Designing a minibinder against a bacterial four-helix bundle

The target was a four-helix bundle protein from a Gemmatimonadota bacterium, possibly one domain of the full protein.

Target sequence: MGDFKGLRAWQEAKSLVVSSHRAIAKLPSHERFRLGDQWRRAAESVALNIAEGASRSGPRQFRRYLDFALGSLHELEAILELVGALEYLPEQELRELRLRRANCARMVYGLFRKMSSSPAASSSHHTRPGSRRGPR

Starting binder, 86 residues: MIFNERQEKLMREFLREIEDLLRKYGFEEEDVRKMSFYAKDLIKGNSTLENFKDLLELFDISEEDIEKIFERAKEIYKKYKKLIEQ

Predicted starting complex, target first:
Amino acid sequence: MGDFKGLRAWQEAKSLVVSSHRAIAKLPSHERFRLGDQWRRAAESVALNIAEGASRSGPRQFRRYLDFALGSLHELEAILELVGALEYLPEQELRELRLRRANCARMVYGLFRKMSSSPAASSSHHTRPGSRRGPR
Amino acid sequence: MIFNERQEKLMREFLREIEDLLRKYGFEEEDVRKMSFYAKDLIKGNSTLENFKDLLELFDISEEDIEKIFERAKEIYKKYKKLIEQ
Repeated sequence: MGDFKGLRAWQEAKSLVVSSHRAIAKLPSHERFRLGDQWRRAAESVALNIAEGASRSGPRQFRRYLDFALGSLHELEAILELVGALEYLPEQELRELRLRRANCARMVYGLFRKMSSSPAASSSHHTRPGSRRGPR
Repeated sequence: MIFNERQEKLMREFLREIEDLLRKYGFEEEDVRKMSFYAKDLIKGNSTLENFKDLLELFDISEEDIEKIFERAKEIYKKYKKLIEQ
């Protein structure tokens, strides 16, 4: 249950934290405790929420923490838009950060969906509370 | 101050069409919102159509409906990608 280190979502979140910390060091010094602090907290929140959710019993609690992680990833998208508009980073590094954030978000959402379908995913005979259906 | 408002408007129209497509196939609003945020990554070039299809396959919907949704989403994506790049 606390085996979060094997999750690709967590590995991507860890990589995002590392890349973010490196990029934050390049911001103008007046941003250190402003935009830089907001960025650092959002990136770390992604990784920490994945780890916290993985330590919980059952997929419902895991999904709750994954939703918190998704919220932090939305905040990071906005932060990277501001960093780009303010021209604080080289274009190539900013592009790489945007790709890494998007990839992390995809993996977290994929994991969230897996926790939403069924604990015994691929089982053929079980009731699926709240499952998605076709039109209407 | 001159921003490219045209591209932002086109992106919002793209997202609305994707959201309407998902609603047509019965997606709950929470999932429509989450998939729409992913579609934003797609149109901005931070993800791919194959990744979008992979996410669709995680929902409890028929393979036939997955293919219909994906084909329509691909048409919408190509339309707006071309307009945004023009």

The site was a helical face of the target, with acidic D67, E77 and E81, basic R98, R101, R106 and R113, and ring or nonpolar surface at L70, H74, Y109 and F112. The binder met it mainly with its second and third helices. All structures and binding effects here were computed and would need testing in the laboratory. Each round edited the current lead, and edits always refer to the binder.

Round 1 tried N46D+N51D. Loop residue N46 lay against target R98, and N51, in helix 3, against target R106. Benchmarked against the starting design, the variant ranked about equally for predicted binding and was not kept. Each aspartate formed a salt bridge with its arginine, while binder L58 lost contact with target G110. The new charge pairs brought no net benefit.

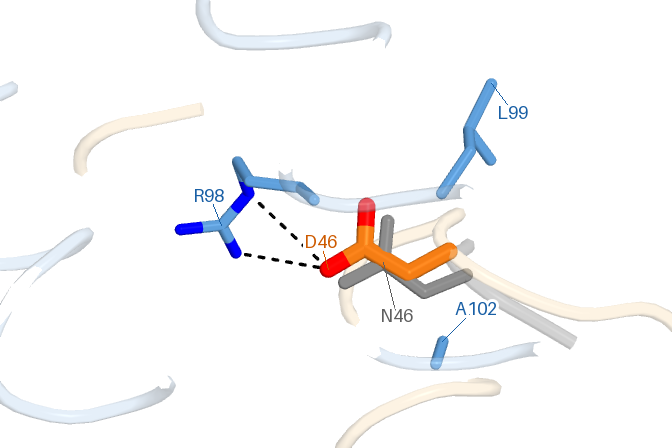
N46D near target R98, L99 and A102, with the old side chain gray, the new one orange and target residues blue. Here and below, any dashes link polar atoms that lie close in one sampled model; only those that persist from model to model count as bonds in the text.

Round 2 tried K24R in helix 1, where the lysine had no stable target contact. The computed binding call was essentially no change, and the lead stayed. Arginine kept the positive charge and likewise found no partner.

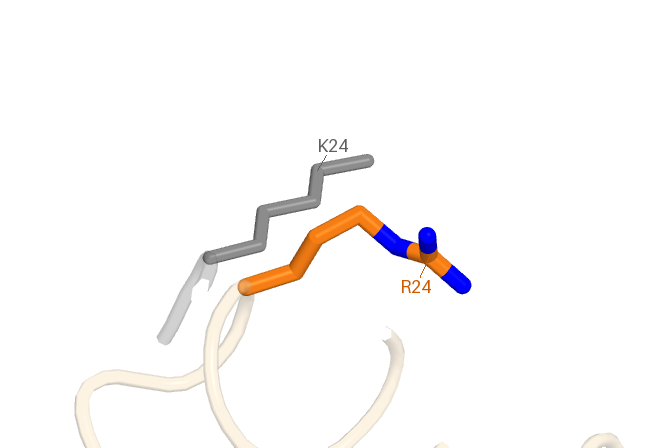
K24R, with no target residue close enough to draw.

Round 3 tried F37Y+I61Q. F37, in helix 2, rested on target H74, and loop residue I61 on target R132. The prediction flagged the pair as probably looser than the current lead, and it was dropped. The variant could not be placed reliably on the target. Both edits added polarity to nonpolar contacts, but their effects could not be separated.

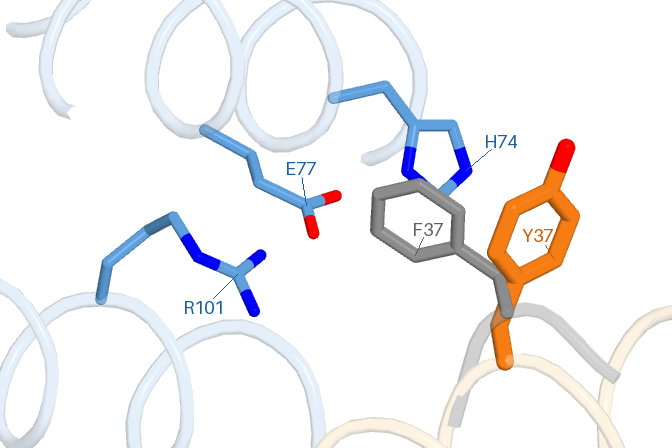
F37Y with target H74, E77 and R101.

Round 4 tried N46D alone, at the asparagine beside target R98. With this edit in the sequence, predicted affinity was higher, and the variant became the current lead. The binder shifted, and D46 kept the contact with R98 while adding a salt bridge. A negative charge of similar size probably suited that arginine, and the result suggested that N51D had offset the benefit in round 1.

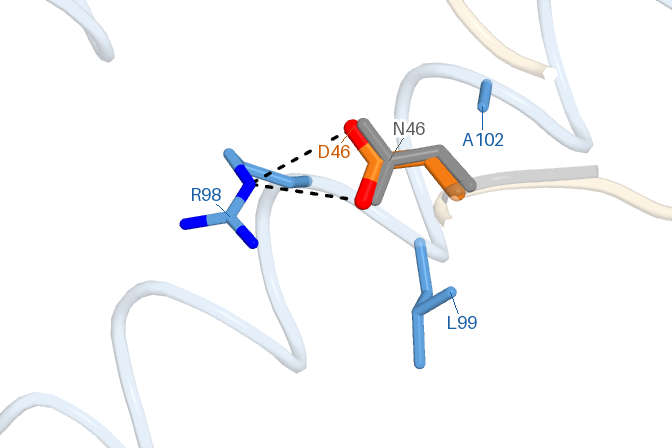
N46D with target R98, L99 and A102.

Round 5 tried N51E, at the asparagine touching target R106. The current lead was predicted to remain the better binder and was retained. E51 formed a salt bridge with R106, and the pose moved. Neither acid had helped here, perhaps because pairing with R106 did not repay the cost of stripping water from a charged group.

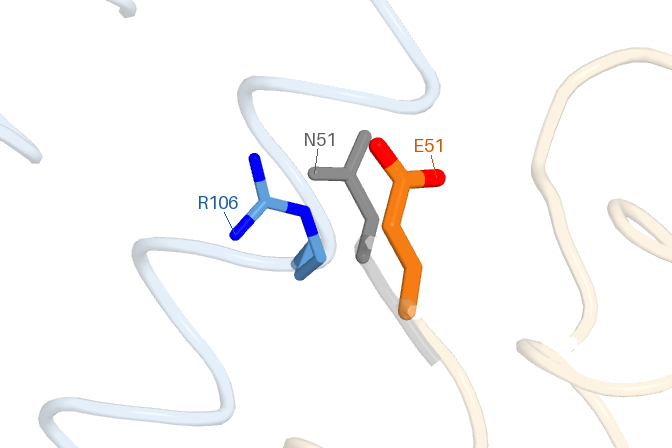
N51E with target R106.

Round 6 tried K44L in helix 2, where the lysine formed salt bridges with target E77 and E81. Set against the current lead, the variant ranked lower for predicted binding and was discarded. Leucine only grazed target E77 and R98, although binder L58 reached target K114 in the shifted pose. The likely cost was losing the positive charge facing the acidic patch.

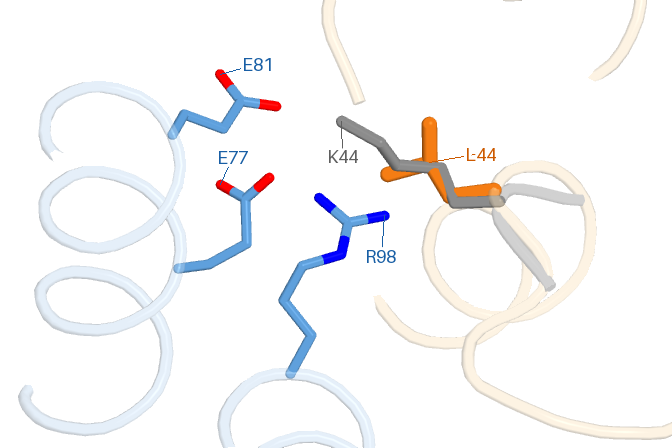
K44L with target E77, E81 and R98.

Round 7 tried D60Q. This loop aspartate touched target S131 and shared a backbone hydrogen bond with it. The modelled binding call was about even, so the lead stood. Glutamine merely brushed target S117, which suggested that the S131 contact had contributed little.

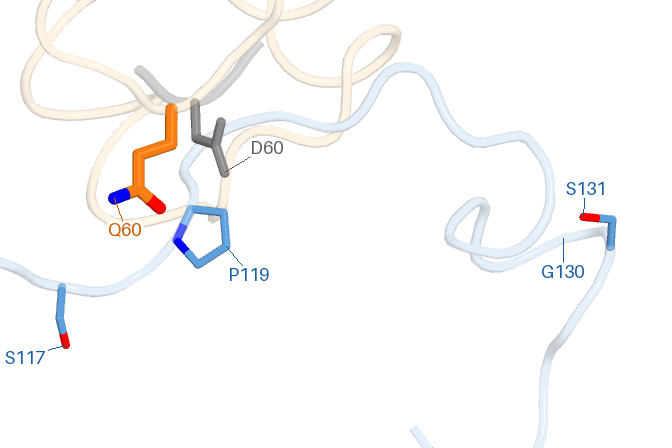
D60Q with target S117, P119, G130 and S131.

Round 8 tried M35L+I61N. M35, in helix 2, lay against target Y109, while I61 had no lasting target contact in this lead. The pair was flagged as probably binding more loosely and was set aside. The pose changed, but L35 still met Y109 and N61 still had no partner, so the contacts did not explain the loss.

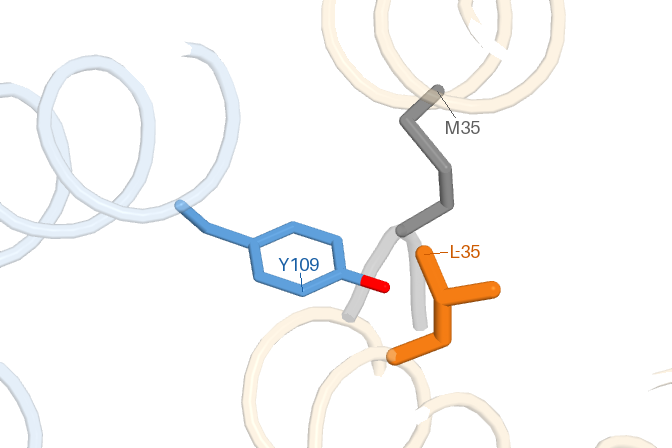
M35L with target Y109.

Round 9 tried L55S in helix 3, where leucine nestled against target R106 and Y109. Once serine was in place, expected affinity was far lower, and the edit was rejected. No dependable bound arrangement emerged. Small, polar serine probably could not replace leucine's nonpolar surface against the arginine stem and tyrosine ring.

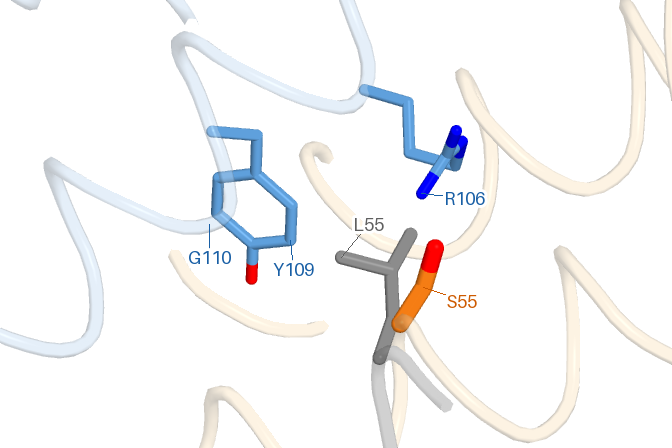
L55S laid onto the earlier design's pose, with target R106, Y109 and G110.

Round 10 tried E28D+L55K. Loop residue E28 made no consistent target contact, and L55 sat against target R106 and Y109. The current lead was predicted to be much the better binder and stayed. The variant's placement was uncertain. Lysine would bring positive charge near R106 and, like serine, remove a hydrophobic side chain, making L55K the likelier cause, though E28D was not tested alone.

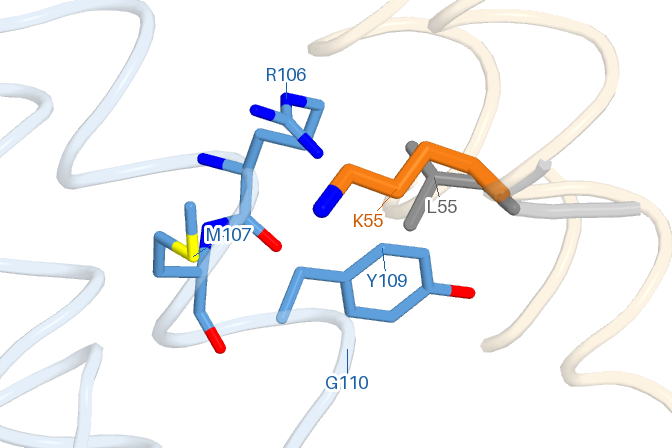
L55K laid onto the earlier design's pose, with target R106, M107, Y109 and G110.

Round 11 tried F27W+I61F, at loop positions that made no regular target contact in this lead. Compared with it, the variant ranked far lower for predicted binding and was dropped. It had no trustworthy pose. The larger rings may have disturbed the binder's own packing, but the contacts offered no explanation.

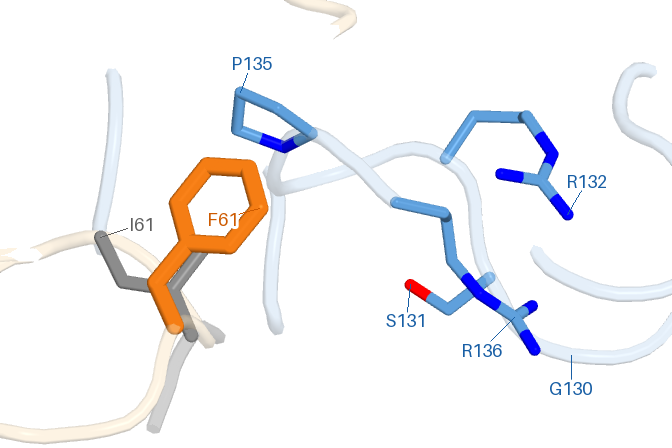
I61F with target G130, S131, R132, P135 and R136.

Round 12 tried M1I+K34L. M1 lightly touched target E81 and R98. K34, in helix 2, formed a salt bridge with target D67 and lay along L70, Y109 and F112. The computed binding call was a large loss, leaving the lead unchanged. I1 kept the same faint contacts, while L34 retained only Y109 and F112. The pose shifted, and binder D31 lost its hydrogen bond to Y109. Leucine may have fitted this partly polar spot poorly, although the edit was not isolated.

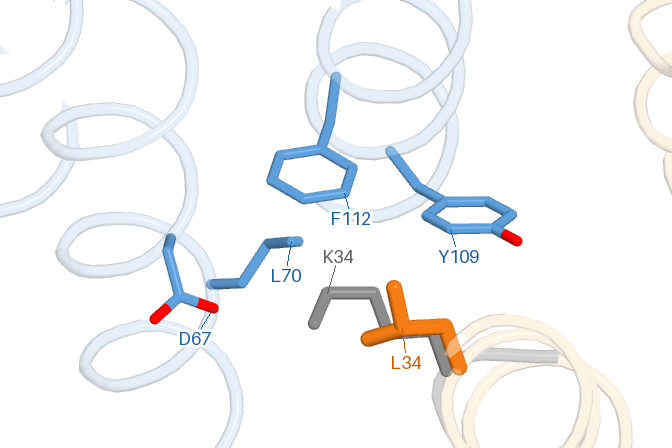
K34L with target D67, L70, Y109 and F112.

Round 13 tried F37A+N51W, at the residues touching target H74 and R106 respectively. The prediction marked the pair as probably far looser than the current lead, and it was not kept. The variant could not be positioned with confidence. Alanine removed a ring and tryptophan added considerable bulk, so a gap, crowding or both could have been responsible.

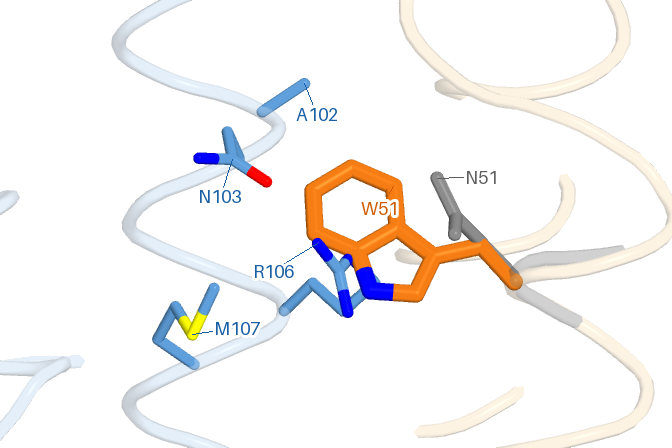
N51W laid onto the earlier design's pose, with target A102, N103, R106 and M107.

Round 14 tried F37L+Y38F in helix 2, where F37 met target H74 and Y38 met target R106. With both edits in, predicted affinity was far higher, and this became the current lead. L37 only skimmed H74, whereas F38 spread across target A105, R106 and Y109. As the pose shifted, binder M35 and L55 lost contact with Y109, and D31 lost its hydrogen bond to it. Removing the hydroxyl may have let ring 38 settle onto a largely nonpolar surface, though neither edit was tested alone.

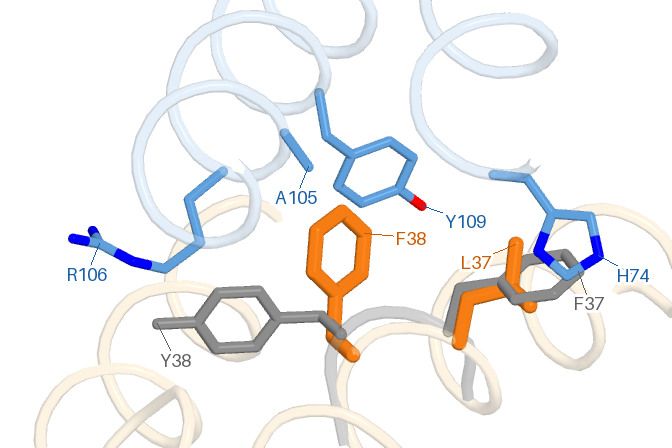
Y38F and F37L with target H74, A105, R106 and Y109.

Round 15 tried K34H+L37F. K34 paired with target D67 and touched L70, Y109 and F112, while L37 was in slight contact with target H74. The current lead was predicted to be outperformed, and the variant replaced it. H34 kept L70 and Y109 without the salt bridge, and the restored F37 reached target H74, E77 and R101. In the adjusted pose, binder E30 gained a salt bridge to target R63, and binder D31 and S47 hydrogen-bonded to Y109 and R106 respectively. Either ring may have improved the fit, but the D67 salt bridge was evidently dispensable here.

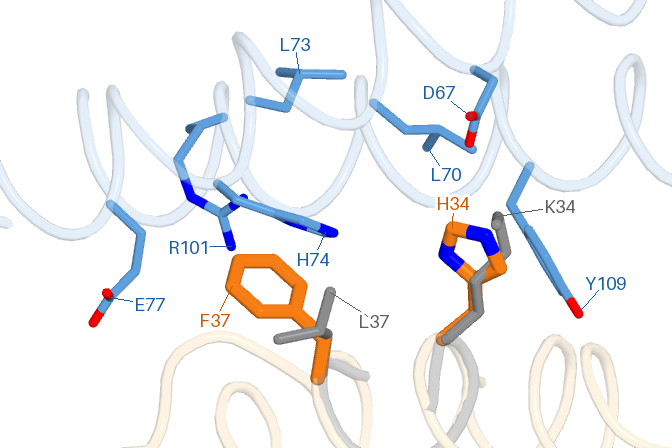
K34H and L37F with target D67, L70, H74, E77, R101 and Y109.

Round 16 tried N51Y+F59W. N51 touched target R106, and loop residue F59 lay against target Y109 and R113. Benchmarked against the current lead, the variant ranked lower for predicted binding and was dropped. Y51 still met R106, but W59 kept only R113, and binder L58 lost target G110. The shifted pose added contacts from binder E30 to target F112, and from binder R33 and H34 to target D67. These apparently did not compensate for a poorer fit of one or both larger side chains.

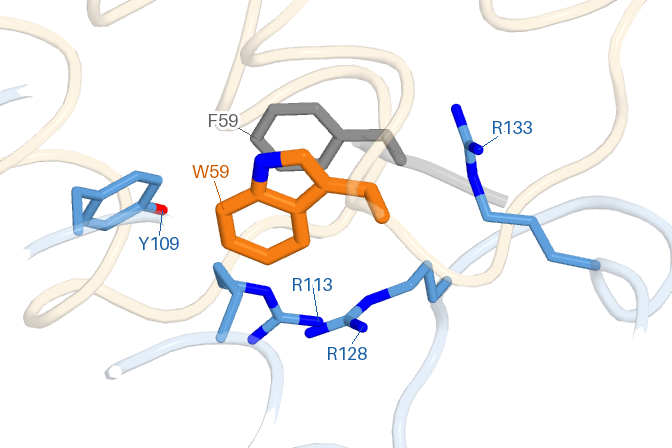
F59W with target Y109, R113, R128 and R133.

The best design overall was the round 15 lead, carrying K34H+Y38F+N46D. It was predicted to bind far better than the start, with a confidently modelled interface.

Final sequence: MIFNERQEKLMREFLREIEDLLRKYGFEEEDVRHMSFFAKDLIKGDSTLENFKDLLELFDISEEDIEKIFERAKEIYKKYKKLIEQ

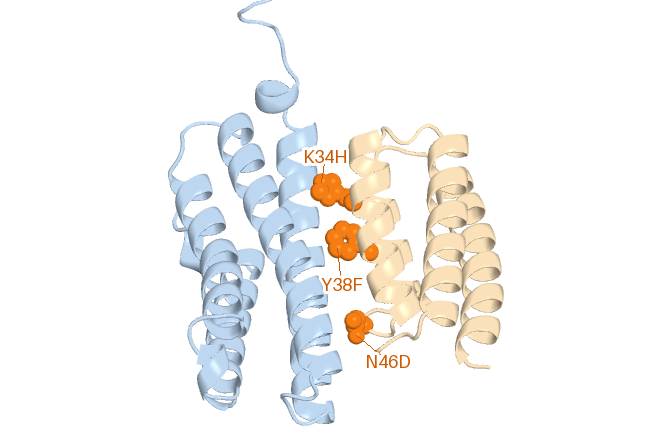
The final complex, with the target pale blue, the binder pale orange and side chains that differ from the start as orange spheres.

The predictions favored a central patch of rings and hydrophobic side chains on the binder: H34 against target L70 and Y109, F37 against H74, F38 across A105, R106 and Y109, L55 against R106, and L58 and F59 around Y109 and R113. Around it they favored complementary charges, with binder D46 near target R98 and K44 facing E81. The modelled interface also paired binder E30, D31, K40 and D41 with target R63, R113, E77 and R101 respectively, though those positions were never edited.

The predictions argued against a polar residue at binder position 55, against removing the charge at 44, and for leaving a small, neutral asparagine at 51, even though acids there formed salt bridges. With less certainty, since the edits came in pairs, they disfavored leucine at 34, alanine or tyrosine at 37, tryptophan at 27 or 59, and replacing I61.